User: The target is an L,D-TPase catalytic domain-containing protein from Vibrio.

Target sequence: MFRICMLFLLISSVSFPAYPHTQTKDKILVIKSERVLLLLKNNKIAKEYKIALGKNPVGDKVKQGDNKTPEGKYQIVSKNSQSKFYLNLAINYPSKLDIKEANRLGVNPGGNIVIHGLPNKAPSFIHDELMSEDWTNGCISLHNSDIKDLFDSVPVGTSIDILP

Starting nanobody, numbered sequentially along the chain: EVQLVESGGGLVQPGGSLRLSCAASGGTSSYRYRGWFRQAPGKEREFVAAIRRSDGKTAYADSVKGRFTISADNSKNTAYLQMNSLKPEDTAVYYCAKVNLPGVFDWGQGTLVTVSS

Co-folded model of the target and the binder:
Amino acid sequence: MFRICMLFLLISSVSFPAYPHTQTKDKILVIKSERVLLLLKNNKIAKEYKIALGKNPVGDKVKQGDNKTPEGKYQIVSKNSQSKFYLNLAINYPSKLDIKEANRLGVNPGGNIVIHGLPNKAPSFIHDELMSEDWTNGCISLHNSDIKDLFDSVPVGTSIDILP
Amino acid sequence: EVQLVESGGGLVQPGGSLRLSCAASGGTSSYRYRGWFRQAPGKEREFVAAIRRSDGKTAYADSVKGRFTISADNSKNTAYLQMNSLKPEDTAVYYCAKVNLPGVFDWGQGTLVTVSS
Repeated sequence: MFRICMLFLLISSVSFPAYPHTQTKDKILVIKSERVLLLLKNNKIAKEYKIALGKNPVGDKVKQGDNKTPEGKYQIVSKNSQSKFYLNLAINYPSKLDIKEANRLGVNPGGNIVIHGLPNKAPSFIHDELMSEDWTNGCISLHNSDIKDLFDSVPVGTSIDILP
Repeated sequence: EVQLVESGGGLVQPGGSLRLSCAASGGTSSYRYRGWFRQAPGKEREFVAAIRRSDGKTAYADSVKGRFTISADNSKNTAYLQMNSLKPEDTAVYYCAKVNLPGVFDWGQGTLVTVSS
């Protein structure tokens, strides 16, 4: 009399949690010294655009009216297709860090920093000259074809780093 | 305070010619271009012609190329628009302008050009 106990191998179907799908995390990188805006997808350069800066392009913006383009970490907070500058992508300047620095200096940090196109009323004969010079009050300007491509490529909430 | 004054507008028949002048007076504001713009009734102001102060390079709207010629006499602080082969669609108020970046910063009062038979 030998009763063989069959060892039932319990194949536990352990459902591993589904791994999150890898999401493309787009990021904008502005290099002020190179006059370039890069769109990064998965940490790779997907697009490169020429830019123009504020009329006083060296150094971080600290106050209203200094004509400086900010440096630091920001996000796209709104998109507007009805702009005097064709299209715009607004950033969250001033950040908490910018406000802290402005308070330390006893100044107004300003605001309304956007990435935008060229003036709607600018005649076409000055468009190339505008893009060859830092002409803004602190905003970042692209050629109209480039801002349209960027506008169509990035959502609200996209990270933007603005480097010297 | 720069003041721009246009002259030479008037009534002309189709195919005719006019020469517009724009004298600048007052201060010595910096500019890169002298320009001519026009506004027809019910339309937005549109670019016509420009001349770069530094080297005299010119630009024209497509609708006027070959018919209009911009020139400047920098010693007289005056810009000119020679308008030939005029058409009824050239009827507008013509404005001269001083242009810098990012655009026009000083406008004249305008001169009426009417092209009609």

Reply: All the structures and binding effects discussed here come from computation rather than measurement.

User: What happens with Y33D and A59L in the nanobody? Tyr33 in CDR1 lies against the target's Phe125, Ile126 and Glu129 and hydrogen-bonds to that glutamate. Ala59 in CDR2 touches Phe125.

Reply: The predicted effect is strongly negative, and no reliable binding pose emerges. Aspartate probably gives up the ring's hydrophobic contacts while bringing a negative charge near Glu129, though Leu59 may contribute too. The parent sequence, meaning the best design so far, stays unchanged.

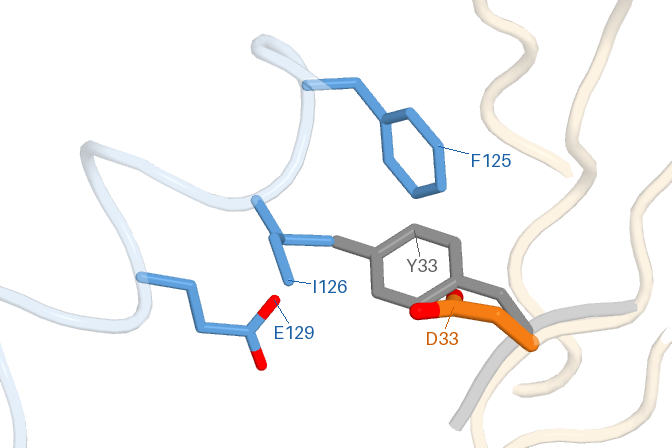
Y33D beside target Phe125, Ile126 and Glu129, with the old side chain gray, the new one orange and target residues blue. Here and below, any dashes link polar atoms that lie close in one sampled model; the description keeps to bonds found in a majority of the models.

User: How about R32T, A59I and P102D? Arg32 in CDR1 forms salt bridges with target Glu129 and Glu133, Ala59 touches Phe125, and Pro102 in CDR3 rests on Trp135.

Reply: This mutant is a better predicted binder and becomes the parent sequence. The pose shifts. Thr32 has no stable contact and Asp102 only grazes target Lys121, but Ile59 reaches both Phe125 and Glu129. The nanobody's Arg52 now pairs with Glu133 and Lys57 with Glu129, perhaps compensating for Arg32, while Val99 meets Pro123. Tyr33 loses its hydrogen bond, framework Phe37 leaves Pro123, and Leu101 leaves Glu129.

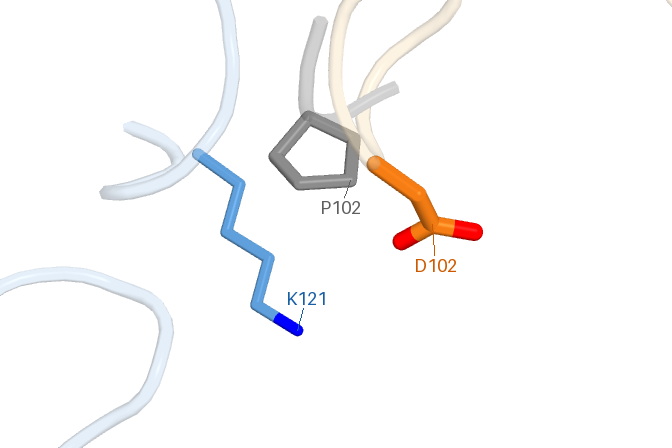
P102D with target Lys121.

User: What do Y33L, K57S and V104M do? Tyr33 touches target Phe125 and Ile126, Lys57 in CDR2 lies against Glu129 in a salt bridge, and Val104 in CDR3 contacts Pro123.

Reply: They are predicted to be highly damaging, leaving the pose uncertain, and are dropped. Losing an aromatic ring and a salt bridge together could explain it, but the longer methionine might also fit poorly.

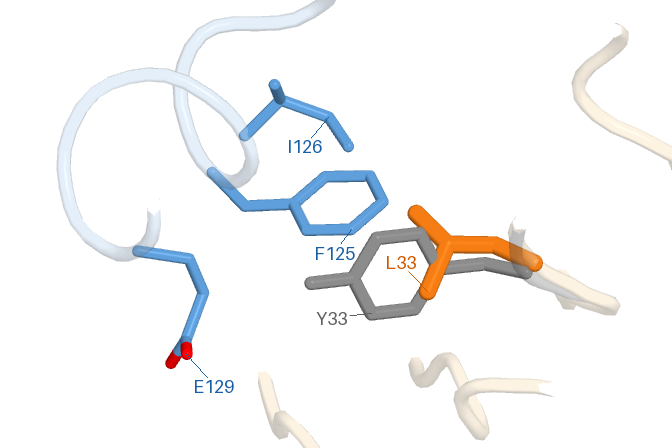
Y33L with target Phe125, Ile126 and Glu129.

User: And A50P with N100G? Ala50 in CDR2 touches target Phe125, while Asn100 in CDR3 only brushes Ala122 and Pro123.

Reply: The pair is computed to be very unfavorable, with no dependable pose. The cause may lie in the backbone: proline could distort the strand carrying position 50, and glycine could loosen CDR3.

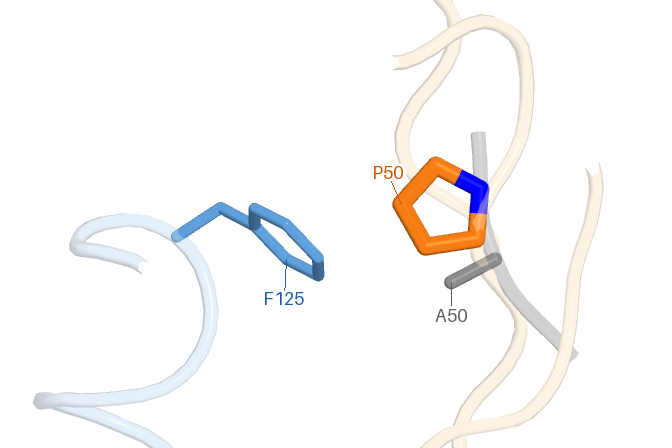
A50P beside target Phe125.

User: Consider N100P and G103L, both in CDR3. Asn100 and Gly103 lightly touch target Ala122 and Pro123, and Gly103 also grazes Lys121.

Reply: This is a much poorer predicted binder, without a convincing pose. Such light contacts hardly explain the loss. Proline restricts the backbone and leucine adds bulk where there was no side chain, so the loop may lose its shape.

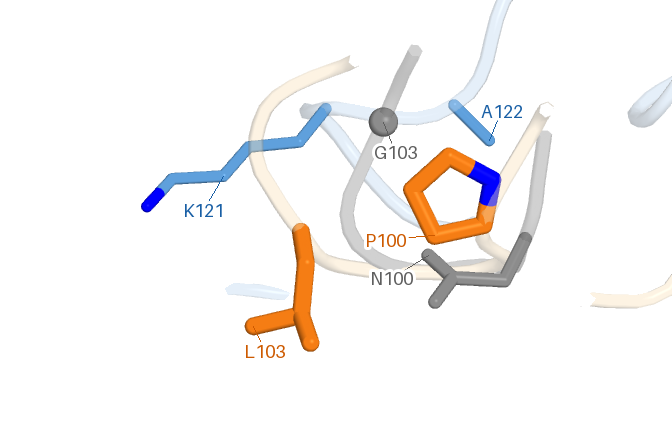
G103L and N100P with target Lys121 and Ala122.

User: What about T32R and D102P, which restore two starting residues? Thr32 has no stable target contact, and Asp102 just brushes Lys121.

Reply: The predicted effect is positive, making this the parent sequence. The pose shifts again: Arg32 pairs with target Glu129 and Glu133, and Pro102 rests on Trp135. Tyr33 recovers its hydrogen bond, Phe37 returns to Pro123, and Leu101 to Glu129. The salt bridges from Arg52 and Lys57 disappear, as does Ile59's contact with Glu129.

Only A59I now separates this design from the start, so that mutation is computed to be favorable on its own. Isoleucine probably covers target Phe125 more fully than alanine does.

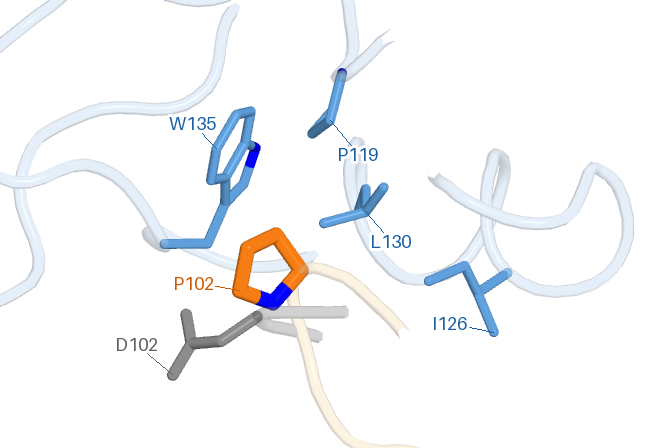
D102P with target Pro119, Ile126, Leu130 and Trp135.

User: How do V99S and L101Y fare in CDR3? Val99 touches target Phe125, and Leu101 sits against Ile126, Glu129, Leu130 and Glu133.

Reply: They are predicted to be severely damaging, with no trustworthy pose, so the parent sequence stands. Serine likely removes hydrophobic cover from Phe125, and tyrosine may be too large for leucine's place along the target helix.

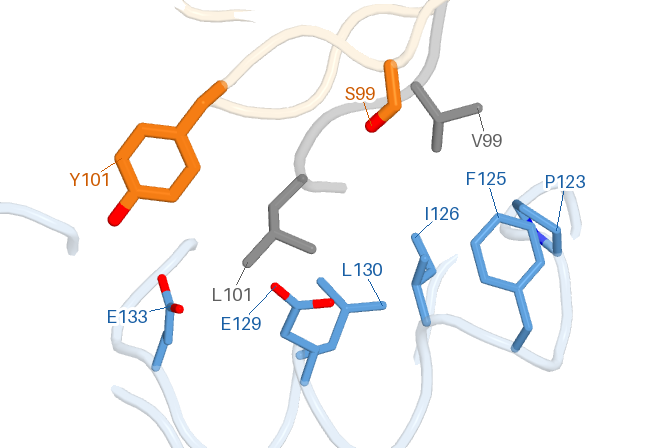
L101Y and V99S with target Pro123, Phe125, Ile126, Glu129, Leu130 and Glu133.

User: What comes of K57Y and F105T? Neither Lys57 in CDR2 nor Phe105 in CDR3 keeps a stable contact with the target in the parent sequence.

Reply: The pair is predicted to be advantageous, and both mutations join the parent sequence. Neither new residue holds a contact either, although Pro102 now also reaches target Pro119. The contacts leave the gain largely unexplained. A subtle change in loop positioning is possible, and neither mutation can be credited alone.

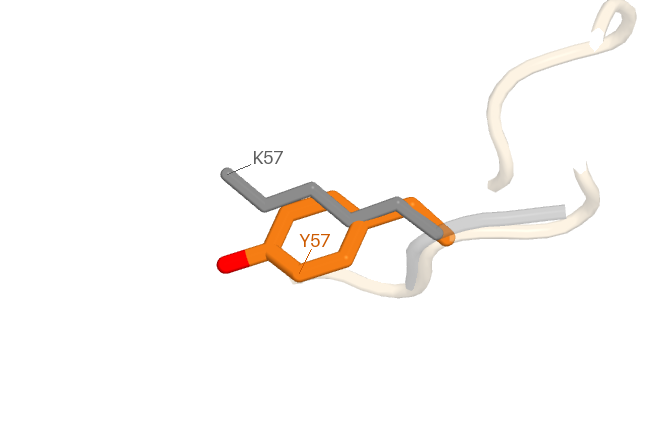
K57Y, with no target residue near enough to be drawn.

User: Take I59A, G103F and V104I. Ile59 contacts target Phe125, Gly103 grazes Pro123 and Ile126, and Val104 lies against Pro123.

Reply: The combination is computed to be highly unfavorable, and its pose is unresolved. I59A undoes a mutation predicted to help, while the other two may crowd CDR3 near Pro123. The mutant is set aside.

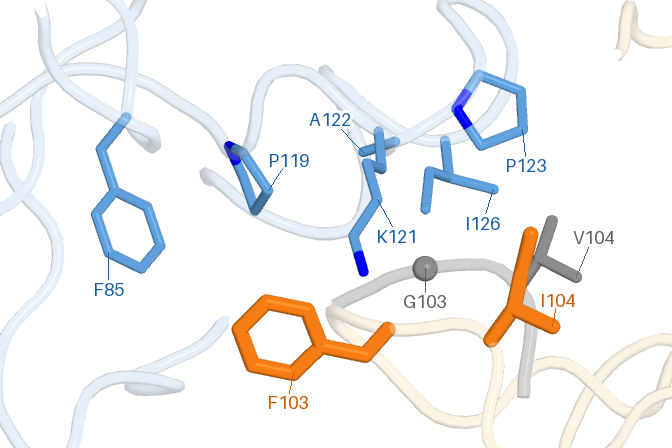
G103F and V104I with target residues including Pro119, Ala122, Pro123 and Ile126.

User: What about Y33L, A50M and V104I? Tyr33 contacts target Phe125 and Ile126 and hydrogen-bonds to Glu129. Ala50 touches Phe125, and Val104 touches Pro123.

Reply: The predicted effect is strongly negative, with no reliable pose. All three replacements are hydrophobic, so that property alone appears insufficient. Leucine cannot make tyrosine's hydrogen bond, and methionine may overfill the space beside Phe125.

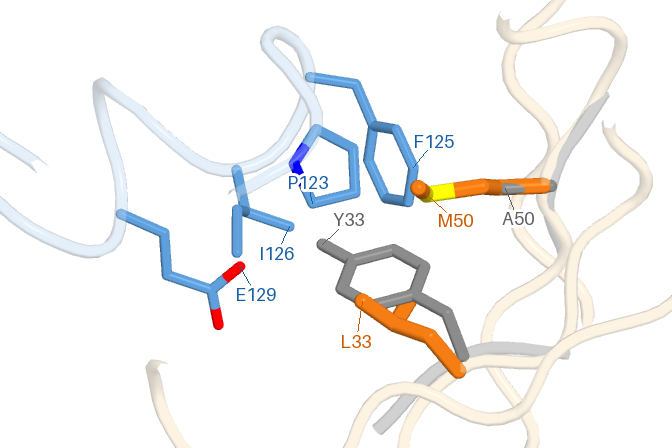
Y33L and A50M with target Pro123, Phe125, Ile126 and Glu129.

User: And A50G, I59G and G103F? Ala50 and Ile59 both meet target Phe125, while Gly103 brushes Pro123 and Ile126.

Reply: These give a far poorer predicted binder with no settled pose. The glycines remove two side chains around Phe125, probably weakening its pocket. Phe103 may also be too bulky, as Leu103 may have been.

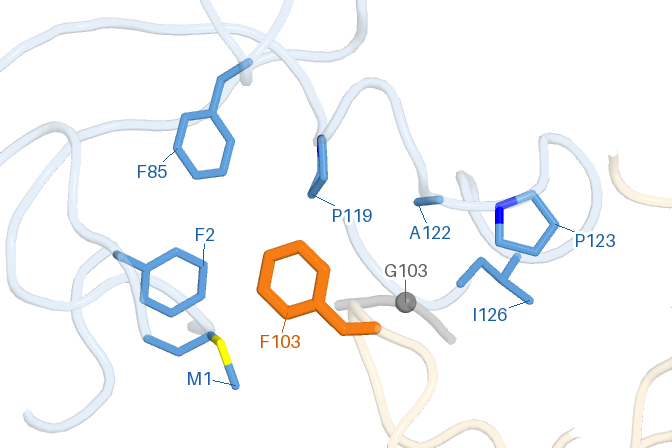
G103F with target residues including Pro119, Ala122, Pro123 and Ile126.

User: How do R32Y, N100D and L101F compare? Arg32 forms salt bridges with target Glu129 and Glu133, Asn100 grazes Ile126, and Leu101 contacts Ile126, Glu129, Leu130 and Glu133.

Reply: They are predicted to be very damaging and are not kept. Tyr32 touches and hydrogen-bonds to Glu129, but the salt bridges are gone, and Asp100 holds no contact. Phe101 trades Ile126 for Trp135 while keeping the other neighbors, and Val99 loses Phe125. Removing a positive charge and adding a negative one likely suits this acidic surface poorly, and the ring at 101 may disturb the packing.

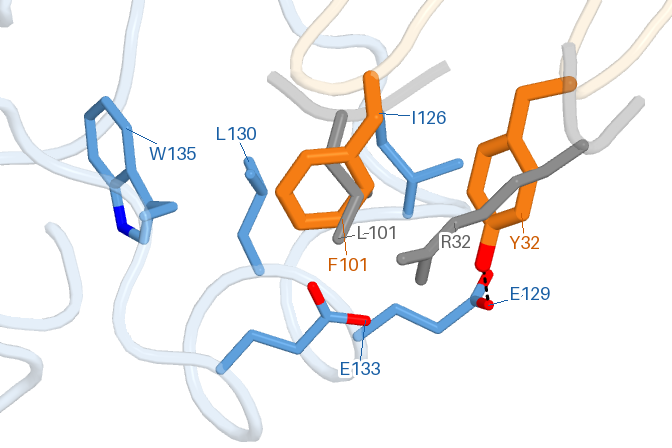
L101F and R32Y with target Ile126, Glu129, Leu130, Glu133 and Trp135.

User: What happens with Y33K and P102L? Tyr33 lies against target Phe125 and Ile126 and hydrogen-bonds to Glu129. Pro102 contacts Pro119 and Trp135.

Reply: The pair is computed to be strongly unfavorable, yielding no credible pose. Lysine could complement Glu129 in charge, but it lacks tyrosine's flat packing surface. Leucine may also sacrifice a loop shape that proline holds.

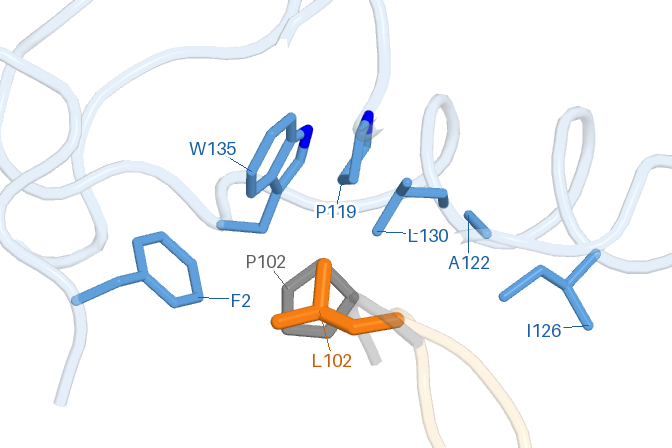
P102L with target residues including Pro119, Ile126, Leu130 and Trp135.

User: Suppose P102L comes with Y33Q instead, again replacing the proline on target Pro119 and Trp135 and the tyrosine on Phe125, Ile126 and Glu129?

Reply: The predicted effect is again strongly negative, and the pose is uncertain. Glutamine can hydrogen-bond but probably cannot replace the ring. Since both mutants share P102L, they cannot show how much of the loss comes from position 33.

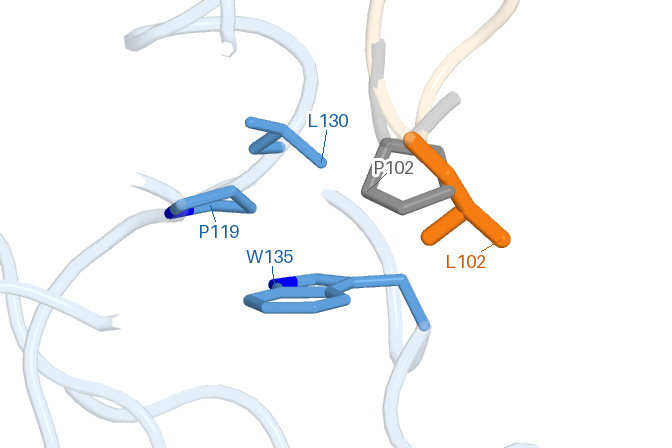
P102L with target Pro119, Leu130 and Trp135.

User: What of R32T, P102V and V104A? Arg32 pairs with target Glu129 and Glu133, Pro102 touches Pro119 and Trp135, and Val104 meets Pro123.

Reply: This mutant is a much poorer predicted binder, lacking a dependable pose. Thr32 appeared in an earlier improvement, but there Arg52 and Lys57 supplied substitute salt bridges. With position 57 now a tyrosine, that arrangement may be unavailable. The two CDR3 mutations could weaken the packing further.

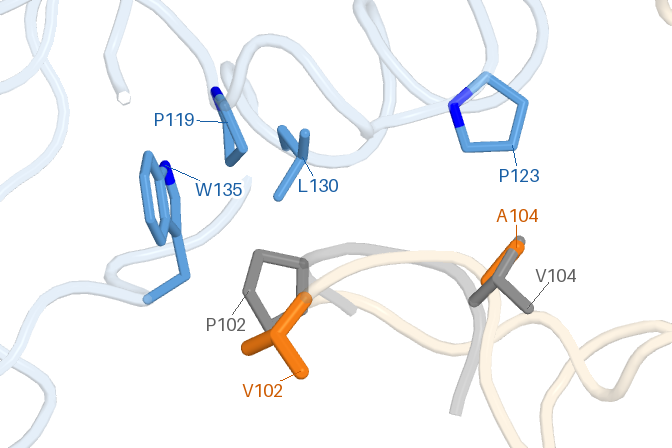
P102V and V104A with target Pro119, Pro123, Leu130 and Trp135.

User: How about Y33R with G103D? Tyr33 contacts target Phe125 and Ile126 and hydrogen-bonds to Glu129, while Gly103 lightly touches Pro123 and Ile126.

Reply: The pair is computed to be unfavorable, though less severely than the other losses, and is dropped. In a shifted pose, Arg33 forms salt bridges with Glu129 and Glu133, and Asp103 has no stable contact. Arg32 gives up its bridge to Glu129 and hydrogen-bonds to the backbone of target Asp134. Arg52 pairs with Glu129, which Ile59 also touches. However, Phe37 leaves Pro123 and Ala50 leaves Phe125, suggesting that extra charge pairing does not repay the lost hydrophobic packing.

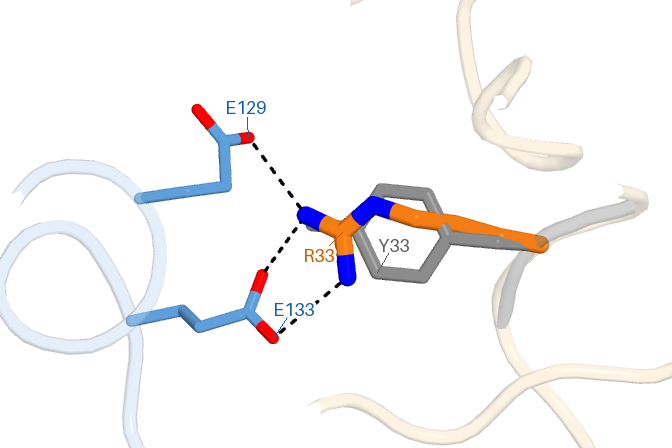
Y33R with target Glu129 and Glu133.

User: And Y33R with I59G and L101K? Tyr33 touches target Phe125 and Ile126 and hydrogen-bonds to Glu129, Ile59 meets Phe125, and Leu101 contacts Ile126, Glu129, Leu130 and Glu133.

Reply: These are predicted to be highly damaging, with no convincing pose. Arg33 still permitted a pose in the previous mutant, so the further loss plausibly reflects removing two more hydrophobic side chains, despite adding positive charge near the glutamates.

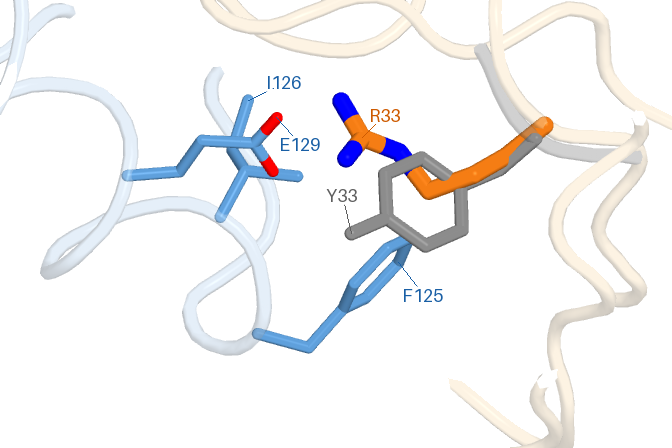
Y33R with target Phe125, Ile126 and Glu129.

User: What do Y33N and V99Y do? Both Tyr33 and Val99 contact target Phe125 and Ile126, and Tyr33 also hydrogen-bonds to Glu129.

Reply: The predicted effect is strongly negative, and no reliable pose emerges. Asparagine is probably too short and polar to replace tyrosine, while a ring at 99 may crowd the space that valine fills. The parent sequence stays.

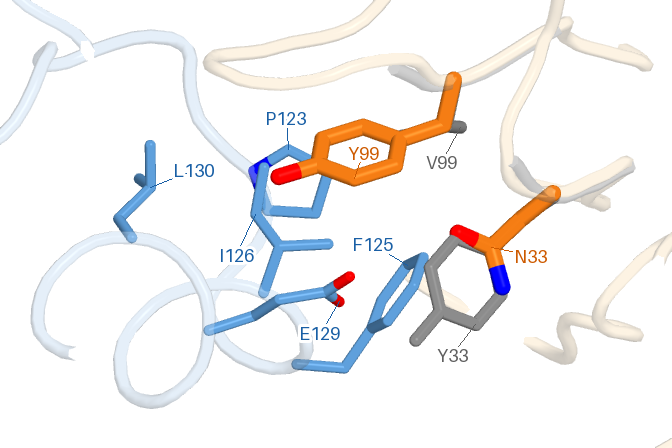
Y33N and V99Y with target Pro123, Phe125, Ile126, Glu129 and Leu130.

User: Which design is best overall?

Reply: The one carrying K57Y, A59I and F105T is a far better predicted binder than the start, with moderate confidence in its modelled interface.

Its sequence is: EVQLVESGGGLVQPGGSLRLSCAASGGTSSYRYRGWFRQAPGKEREFVAAIRRSDGYTIYADSVKGRFTISADNSKNTAYLQMNSLKPEDTAVYYCAKVNLPGVTDWGQGTLVTVSS

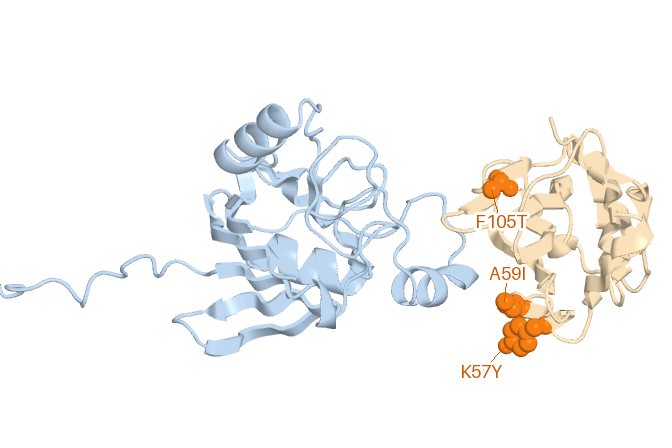
The whole final complex, with the target pale blue, the nanobody pale orange and side chains that differ from the start as orange spheres.

User: What does this target want from a binder?

Reply: The predictions favor close hydrophobic packing around the target's helical Phe125 and Ile126. The nanobody's Tyr33, Phe47, Ala50, Ile59 and Val99 surround Phe125, with a small side chain at 50 and a larger, branched one at 59. Leu101 lies along Ile126, Glu129, Leu130 and Glu133. On the target's loops, Phe37 and Val104 cover Pro123, while Pro102 meets Pro119 and Trp135.

They also favor a positive charge at 32 for target Glu129 and Glu133, and a ring at 33 that can both pack and hydrogen-bond. Tyr57 and Thr105 are favorable as a pair, without stable contacts of their own.

They disfavor exchanging hydrophobic contacts for polar or charged groups, stripping side chains from around Phe125, adding bulk at 99, 101 or 103, and disturbing the CDR3 backbone. Because every mutant combines mutations, these single-position preferences remain inferences, with isoleucine at 59 the most directly supported.